The target was an RNA polymerase sigma-70 region 2 domain-containing protein from Exiguobacterium, possibly a single domain of it: MKTIDEQIHEWEPMIHYVVRHLNIHPNEQEDCAQIARIALWEALNRGCTLSKTYCFQRVRGAILNHQQKNARHLKHEVVAERIPEQCMTSERHLFDWLDEQRVKLSSRHFELLCHLIDGTEQTLTYSASRLRAYKADVQRELREDIYSKE

The starting design was a 63-residue minibinder: MNAFQKFFQMLKGGSSKYSEAEVEEAFEEAYEVMSKYSKLPKPKKVGDITPELFSEMVLYMIR

The two are predicted to dock like this:
């Protein structure tokens, strides 16, 4: 069984990937990496199982929230514009869609959604019957997204 | 692996692995599978995909 610290170490490449993906200024990269490690520590401490999609969204969300707080604190200074995120518009829409699901879904349902996208749901500690029930709940929520505007 | 899994894996790989044209082709293949069942308008390009269409595509992916 891996410790929380061992798991965070294994996810360091993902953290660096997200920092690069967000075009974080070199002066801020280590602070952002530390923000990301804390976010993963919090998730693991709550008993979450990490997957690529879940980890990416937690790390990205934590860094962006930190950047938003910093922007508010710096508004009385002339601040150089940040370089836009290095991704296609469709990638950004996927990540924004994931964040909407994170806000809308319970923590368990969002964790499962990420694992379903990654094909890693069998790494979760749920019984087969509980996994089926949670999957049905996630599917119902997604159907409501599609048809709720009628 | 179905067309939706292919599209989403390519999308998650991003610009570091796939050209915009490759992602658009994968989208067209996935959308063709659902097009006769979907009531949502087809976007002109992948960058125009709505949140509702993402939800529909994910439903096809995880079914």
């Amino acid at each position: 069984m891996k410790t929380i610290d061992e798991q965070i170490h294994e996810w360091e490449p993902m953290i660096h990937y997200v920092v690069r993906h967000l075009n974080i200024h070199p002066n801020e990269q280590e602070d952002c990496a530390q923000i990301a490690r804390i976010a993963l520590w919090e998730a693991l401490n709550r008993g979450c199982t990490l997957s690529k999609t879940y980890c990416f969204q937690r790390v990205r969300g934590a860094i962006l929230n930190h950047q938003q707080k910093n922007a508010r604190h710096l508004k009385h200074e002339v601040v150089a514009e940040r370089i836009p995120e290095q991704c296609m518009t469709s990638e950004r829409h996927l990540f924004d869609w994931l964040d909407e699901q994170r806000v809308k879904l319970s923590s368990r349902h969002f964790e499962l959604l990420c694992h379903l996208i990654d094909g890693t749901e069998q790494t979760l500690t749920y019984s087969a019957s509980r996994l089926r029930a949670y999957k049905a709940d996630v599917q119902r929520e997604l159907r409501e997204d599609i048809y709720s505007k009628e | 692996m179905n067309a939706f899994q292919k599209f989403f894996q390519m999308l998650k790989g991003g610009s570091s692995k796939y050209s915009e044209a490759e992602v658009e082709e994968a989208f067209e293949e996935a959308y063709e599978v659902m097009s006769k069942y979907s009531k949502l308008p087809k976007p002109k390009k992948v960058g125009d995909i709505t949140p509702e269409l993402f939800s529909e595509m994910v439903l096809y992916m995880i079914r």

The site was largely helical. Binder helix 1 lay against target Ser90, Glu91 and Leu94, while helix 3 covered target His93, Trp97, Leu116, Ile117 and the stretch around Leu142. Every structure, gain, loss and tie described here was a computational estimate, not a measurement.

Each round made replacements in the binder and compared the result with the parent sequence, the best design up to that point.

## Round 1: position 58

With p.Val58Leu, predicted binding got worse. In helix 3, valine had rested on target Trp97 and Leu142. Leucine kept Trp97 but exchanged Leu142 for Leu113 and Ile117, and binder Ser55 lost its hydrogen bond to target Trp97. The longer side chain probably crowded this spot, and the parent was kept.

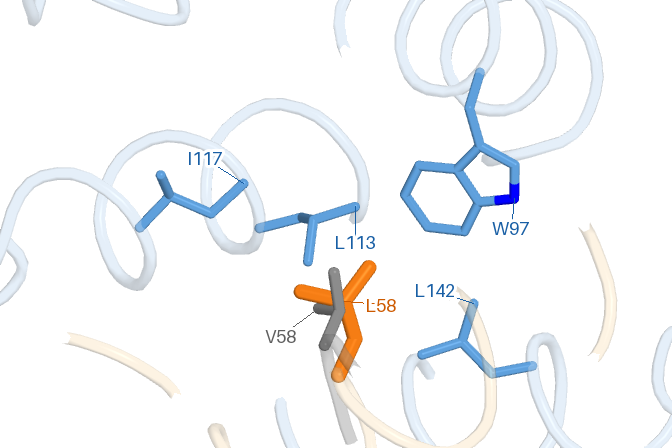
The p.Val58Leu replacement near target Trp97, Leu113, Ile117 and Leu142, with the old side chain gray, the new one orange and target residues blue. These views use one predicted model apiece and draw its polar contacts as dashes; the text counts only contacts that most of the models share.

## Round 2: positions 11, 52 and 55

Compared with the parent sequence, the binder carrying p.Leu11Met, p.Glu52Pro and p.Ser55Thr showed little change in predicted affinity. Met11 still met target Ser90 and Leu94, while Pro52 gave up a salt bridge to target Lys149. Thr55 retained a hydroxyl and the hydrogen bond to target Trp97, though not that to Asp145. The set was tolerated but not adopted.

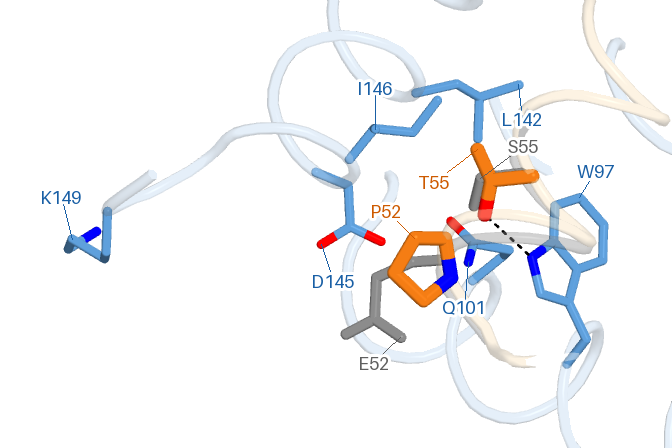
The p.Ser55Thr and p.Glu52Pro replacements near target Trp97, Asp145, Ile146 and Lys149.

## Round 3: positions 11, 40 and 63

Bearing p.Leu11Arg, p.Leu40Ile and p.Arg63Ala, the binder was predicted to bind less strongly. Arg11 preserved leucine's packing and added a hydrogen bond to target Ser90 and a salt bridge to Glu91. The other two positions only grazed the target, before and after. The contacts did not explain the loss, and the parent stayed.

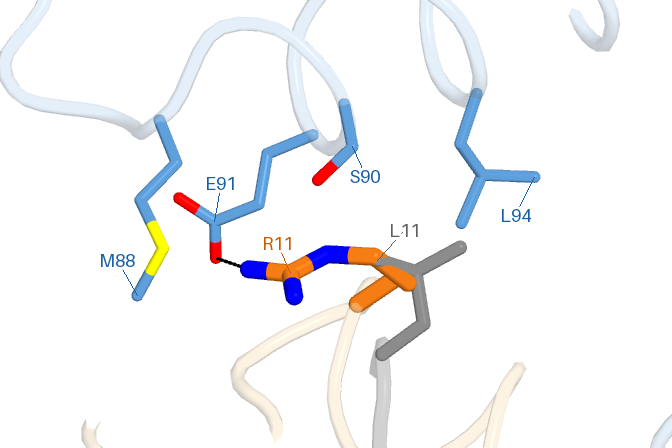
The p.Leu11Arg replacement near target Ser90, Glu91 and Leu94.

## Round 4: position 16

In the presence of p.Ser16Phe, modelled binding appeared enhanced. This loop serine had made no lasting contact, whereas phenylalanine lay against target Tyr17 and Arg20, both plausible partners for an aromatic ring. The backbone of binder Lys12 also gained a hydrogen bond to target Tyr17. The variant became the parent sequence.

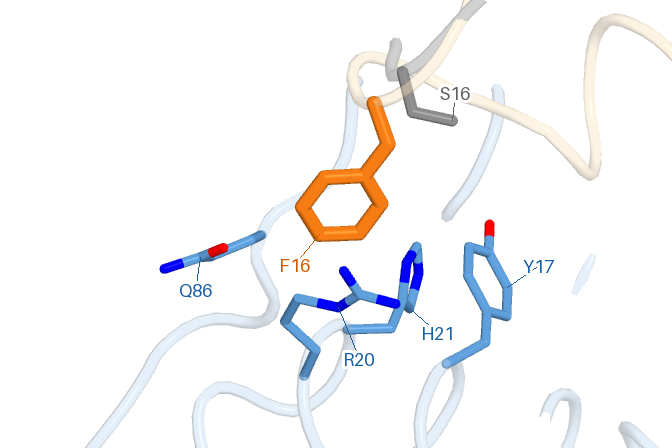
The p.Ser16Phe replacement near target Tyr17, Arg20 and His21.

## Round 5: positions 12 and 47

The variant with p.Lys12Ile and p.Gly47Ser was computed to bind more strongly than its parent. Lys12, in helix 1, had formed hydrogen bonds to target Tyr17 and Thr53 and a salt bridge to Asp118. Isoleucine instead nestled against target Thr53, Phe56 and Leu94, a mostly nonpolar patch that probably suited it better. Ser47 kept the backbone hydrogen bond to target His93 and added contact with Thr89. Both replacements were carried forward, their separate contributions unknown.

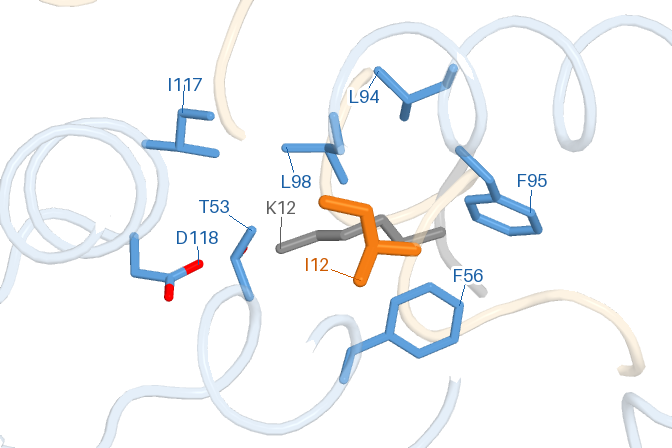
The p.Lys12Ile replacement near target Thr53, Phe56, Leu94 and Asp118.

## Round 6: positions 47, 54 and 58

When it came to p.Ser47Gly, p.Phe54Leu and p.Val58Ala, predicted binding got better. The restored Gly47 still bonded to target His93 through its backbone. Leu54 kept target Leu94 and Trp97 but released His93, which binder Ile49 now touched. Ala58 still reached target Trp97 and Leu142. Smaller side chains may have let helix 3 settle more comfortably, though no replacement could be credited alone. All three entered the parent sequence.

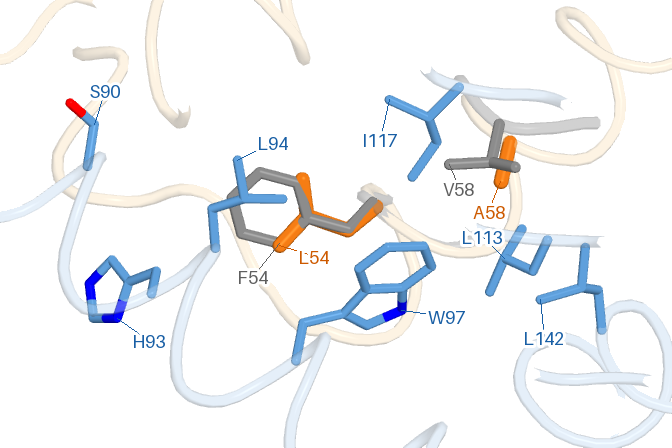
The p.Phe54Leu and p.Val58Ala replacements near target His93, Leu94, Trp97 and Leu142.

## Round 7: positions 61 and 62

Relative to the parent, the binder carrying p.Met61Trp and p.Ile62Gln showed a large loss of predicted affinity. Met61 had covered target Leu116 and Ile117; tryptophan left Ile117 and spread onto Leu113, Val138 and Leu142. Gln62 lost isoleucine's hold on target Leu116 and Gln139. Excess bulk, lost nonpolar packing or both could have been responsible, and the pair was dropped.

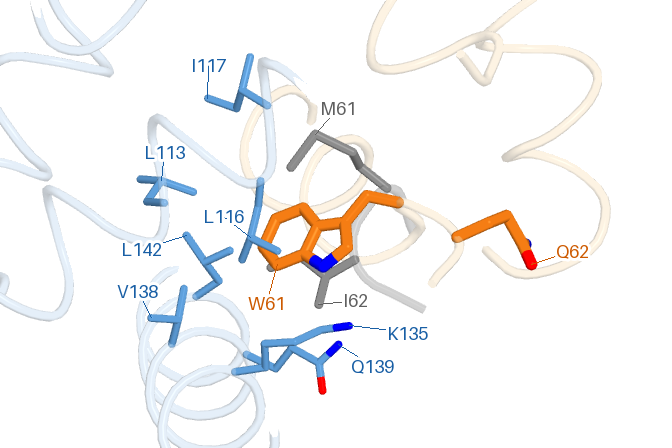
The p.Met61Trp and p.Ile62Gln replacements near target Leu116, Ile117, Val138 and Gln139.

## Round 8: positions 11, 54 and 55

Bearing p.Leu11Glu, p.Leu54Asp and p.Ser55Asp, the binder was expected to bind far less strongly. No reliable complex emerged, so new contacts could not be read. Both leucines had covered target Leu94, and Ser55 had bonded to target Asp145. Acidic groups would plausibly be unwelcome against both a nonpolar surface and another acid. The parent was retained.

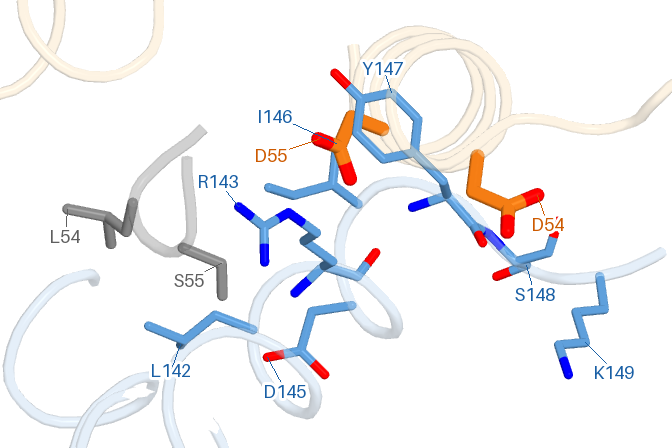
The p.Ser55Asp and p.Leu54Asp replacements, overlaid on the parent's pose, with target Leu142, Arg143, Asp145 and Ile146.

## Round 9: positions 11, 54 and 59

In the presence of p.Leu11Asp, p.Leu54Asn and p.Leu59Lys, modelled binding appeared greatly diminished, again with no dependable placement of the binder. The three leucines had together covered target Leu94, Trp97, Leu142 and Ile146. Making them all polar probably removed too much hydrophobic surface, and none of the replacements was kept.

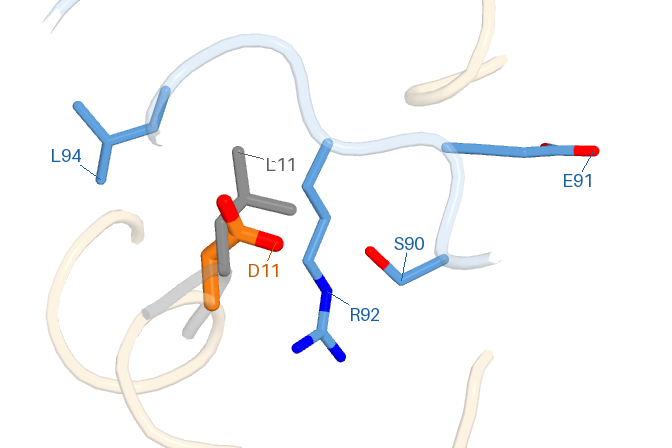
The p.Leu11Asp replacement near target Ser90, Glu91, Arg92 and Leu94.

## Round 10: position 16

The p.Phe16Ile variant was computed to bind about as strongly as its parent. Isoleucine lost the ring's contacts with target Tyr17, Arg20 and His21, and binder Ser15 lost hydrogen bonds. Meanwhile, binder Lys17 gained a salt bridge to target Glu91, perhaps compensating. The aromatic contacts therefore seemed dispensable in this background, although Phe16 stayed.

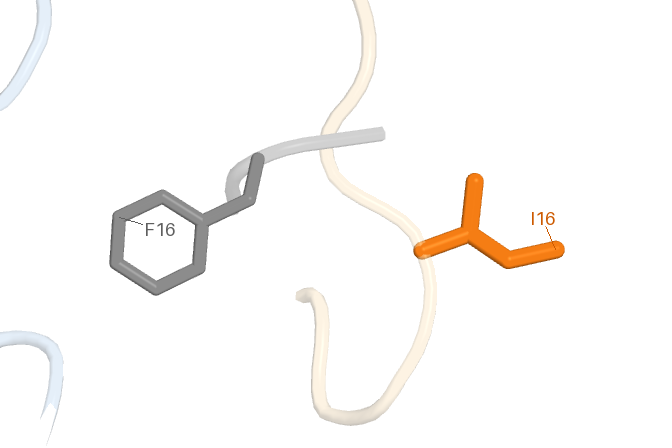
The p.Phe16Ile replacement, with the old binder overlaid on the new pose and no target residue near enough to draw.

## Round 11: positions 49, 54 and 62

With p.Ile49Gln, p.Leu54Ile and p.Ile62Glu, predicted binding got much worse. Gln49 still touched target His93, and Ile54 still met Leu94 and Trp97. Glu62 traded packing on target Leu116 and Gln139 for a salt bridge to Lys135. As in round 7, a polar residue at 62 accompanied a large loss, suggestive but not conclusive. The parent stood.

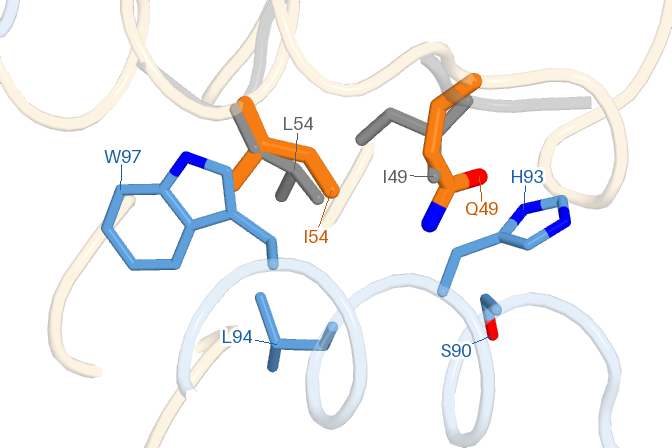
The p.Leu54Ile and p.Ile49Gln replacements near target Ser90, His93, Leu94 and Trp97.

## Round 12: positions 12 and 59

Against the parent sequence, the binder carrying p.Ile12Thr and p.Leu59Lys showed a loss of predicted affinity. Ile12 had reached target Thr53, Phe56, Leu94 and Leu98; threonine reached only Thr53. Lys59 abandoned target Leu142 and Ile146 and brought a positive charge close to Arg143. Either change could have cost binding, and neither was adopted.

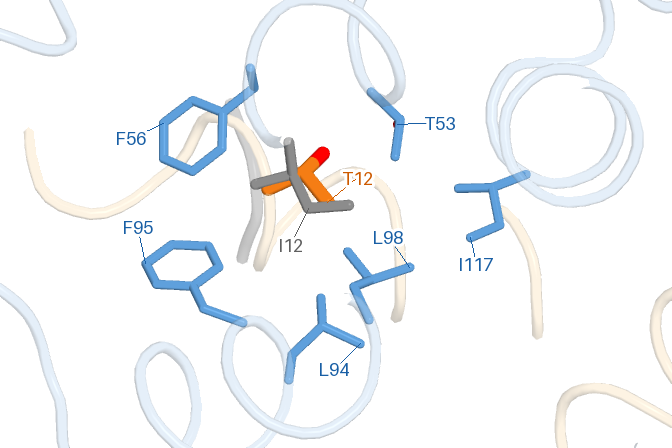
The p.Ile12Thr replacement near target Thr53, Phe56, Leu94 and Leu98.

## Round 13: positions 12, 20 and 58

Bearing p.Ile12Ser, p.Glu20Leu and p.Ala58Gly, the binder was predicted to bind much less strongly. Ser12 kept only target Thr53, and Leu20, in helix 2, lost contact with target Met88. Gly58 left target Trp97 and merely brushed Leu142; glycine also tends to destabilize helices. Packing thinned at all three positions, and the variant was discarded.

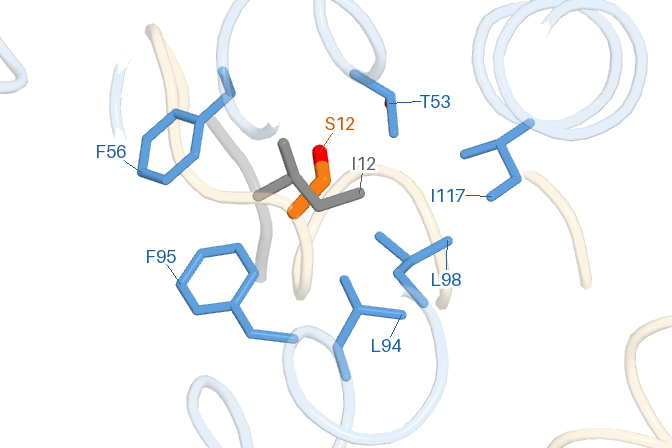
The p.Ile12Ser replacement near target Thr53, Phe56, Leu94 and Leu98.

## Round 14: positions 55 and 56

In the presence of p.Ser55Tyr and p.Glu56Asp, modelled binding appeared sharply diminished. Tyrosine exchanged serine's hydrogen bonds to target Trp97 and Asp145 for more distant partners, Glu100 and Lys149. The shorter Asp56 no longer reached target Ile146. The ring may have been too large for serine's niche, and the parent remained.

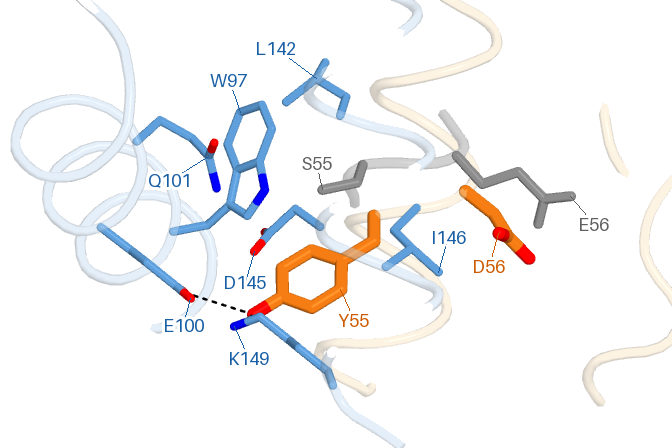
The p.Ser55Tyr and p.Glu56Asp replacements near target Trp97, Glu100, Asp145, Ile146 and Lys149.

## Round 15: position 58

The p.Ala58Arg variant was computed to bind far less strongly than its parent. Arginine kept target Trp97 but lost Leu142, and the binder shifted, with its Phe8 and Gln9 losing their contacts with target Ile117. This lone replacement suggested that the snug, nonpolar spot could not accommodate a long, charged side chain. Ala58 stayed.

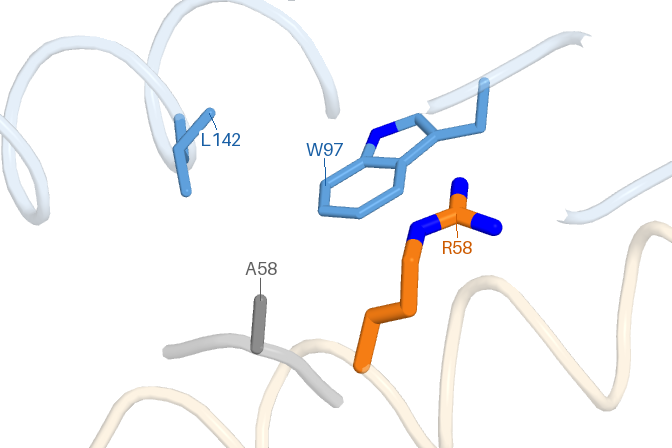
The p.Ala58Arg replacement near target Trp97 and Leu142.

## Round 16: position 52

As for p.Glu52Asn, predicted binding stayed roughly where it was. Glutamate had only skimmed target Asp145 and Ile146, and asparagine leaned on Lys149. Together with round 2, this suggested a permissive position at the rim of the interface. The parent was unchanged.

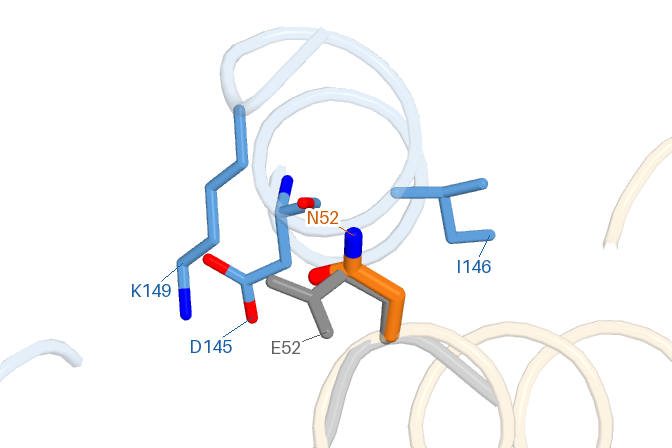
The p.Glu52Asn replacement near target Asp145, Ile146 and Lys149.

## Round 17: positions 15, 20 and 55

Compared with its parent, the binder carrying p.Ser15Ile, p.Glu20Gln and p.Ser55Arg showed a steep loss of predicted affinity. Ile15 forfeited serine's hydrogen bonds to target Tyr17, His21 and Glu91, and Gln20 scarcely reached target Met88. Arg55 lost the bonds to target Trp97 and Asp145 and approached the similarly charged Lys149. Losing both serines' bonds probably mattered, and the set was rejected.

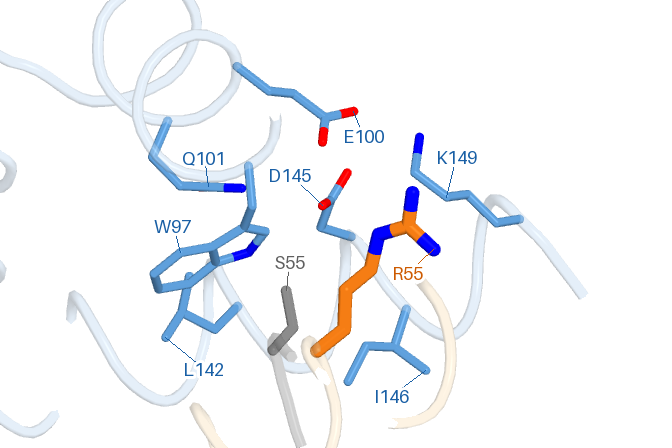
The p.Ser55Arg replacement near target Trp97, Asp145, Ile146 and Lys149.

## Round 18: positions 58, 59 and 61

Bearing p.Ala58Leu, p.Leu59Tyr and p.Met61Glu, the binder was expected to bind far less strongly. Leu58 again traded target Leu142 for Ile117, much as in round 1. Tyr59 kept target Gln139 and Arg143 but lost Leu142 and Ile146, while Glu61 lost Leu116 and Ile117. Much of the nonpolar fit of helix 3 seemed undone, and the parent was kept.

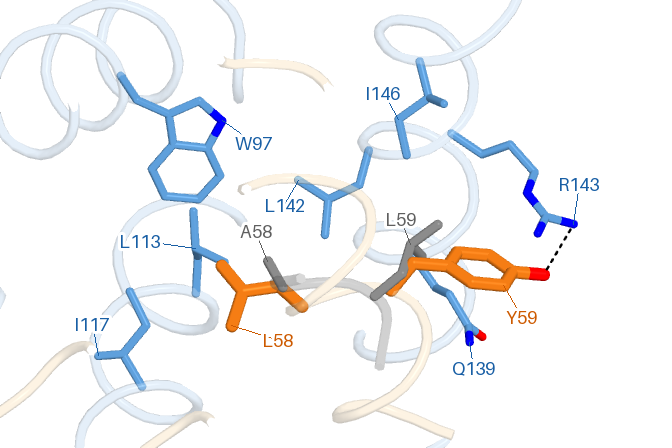
The p.Leu59Tyr and p.Ala58Leu replacements near target Trp97, Ile117, Gln139, Leu142 and Arg143.

## Round 19: positions 5 and 40

In the presence of p.Gln5Met and p.Leu40Gly, modelled binding appeared diminished. In helix 1, methionine could not reproduce glutamine's hydrogen bond to the backbone of target Leu116. Gly40, in a loop, lost leucine's contact with target Ile146. Either loss might have contributed, and neither replacement was retained.

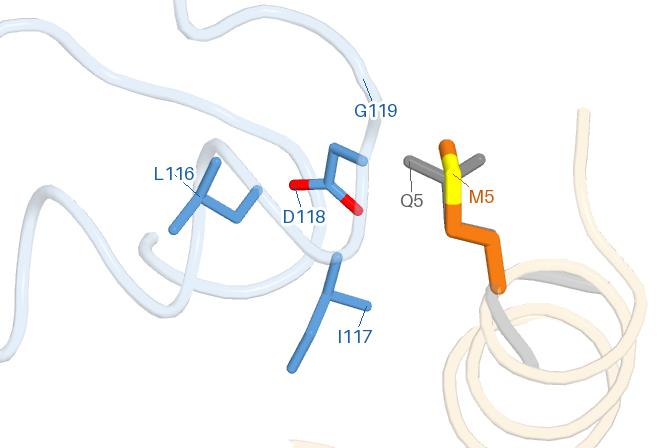
The p.Gln5Met replacement near target Leu116, Ile117, Asp118 and Gly119.

## The resulting design and its site

The best design came from round 6 and differed from the start by p.Lys12Ile, p.Ser16Phe, p.Phe54Leu and p.Val58Ala. It was predicted to bind far better than the start, with a confidently modelled interface.

Its sequence was: MNAFQKFFQMLIGGSFKYSEAEVEEAFEEAYEVMSKYSKLPKPKKVGDITPELLSEMALYMIR

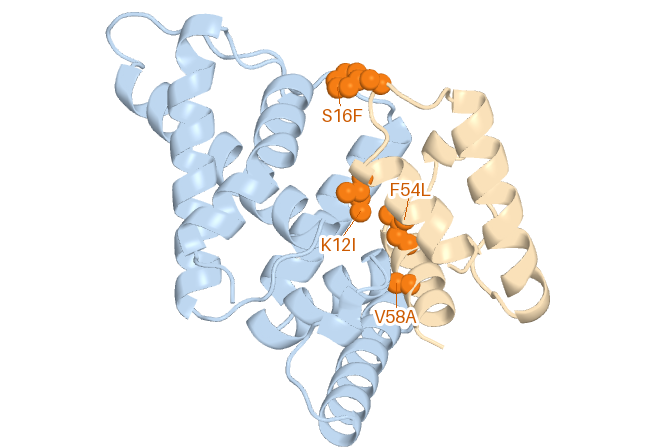
The whole final complex, with the target pale blue, the binder pale orange and side chains differing from the start as orange spheres.

The predictions favored a hydrophobic centre of well-matched size. Binder Phe8, Leu11, Ile12 and Leu54 surrounded target Leu94, with Ile12 also reaching Phe56 and Leu98. Binder Leu59 covered target Leu142 and Ile146, while Met61 and Ile62 covered Leu116. Position 58, against target Trp97 and Leu142, was best served by a small nonpolar side chain such as alanine.

Around this centre, the predictions favored a small hydroxyl at binder position 55, facing target Trp97, and hydrogen bonding from binder Gln5 and Ser15. Phenylalanine at 16 improved on serine, though isoleucine later did about as well, and position 52 tolerated variety.

They disfavored bulk at 55 or 58, and polar or charged residues at 11, 12, 54, 59, 61 or 62, even where a salt bridge formed. Apart from position 58, these cautions rested on combined replacements and so were less certain for any one residue.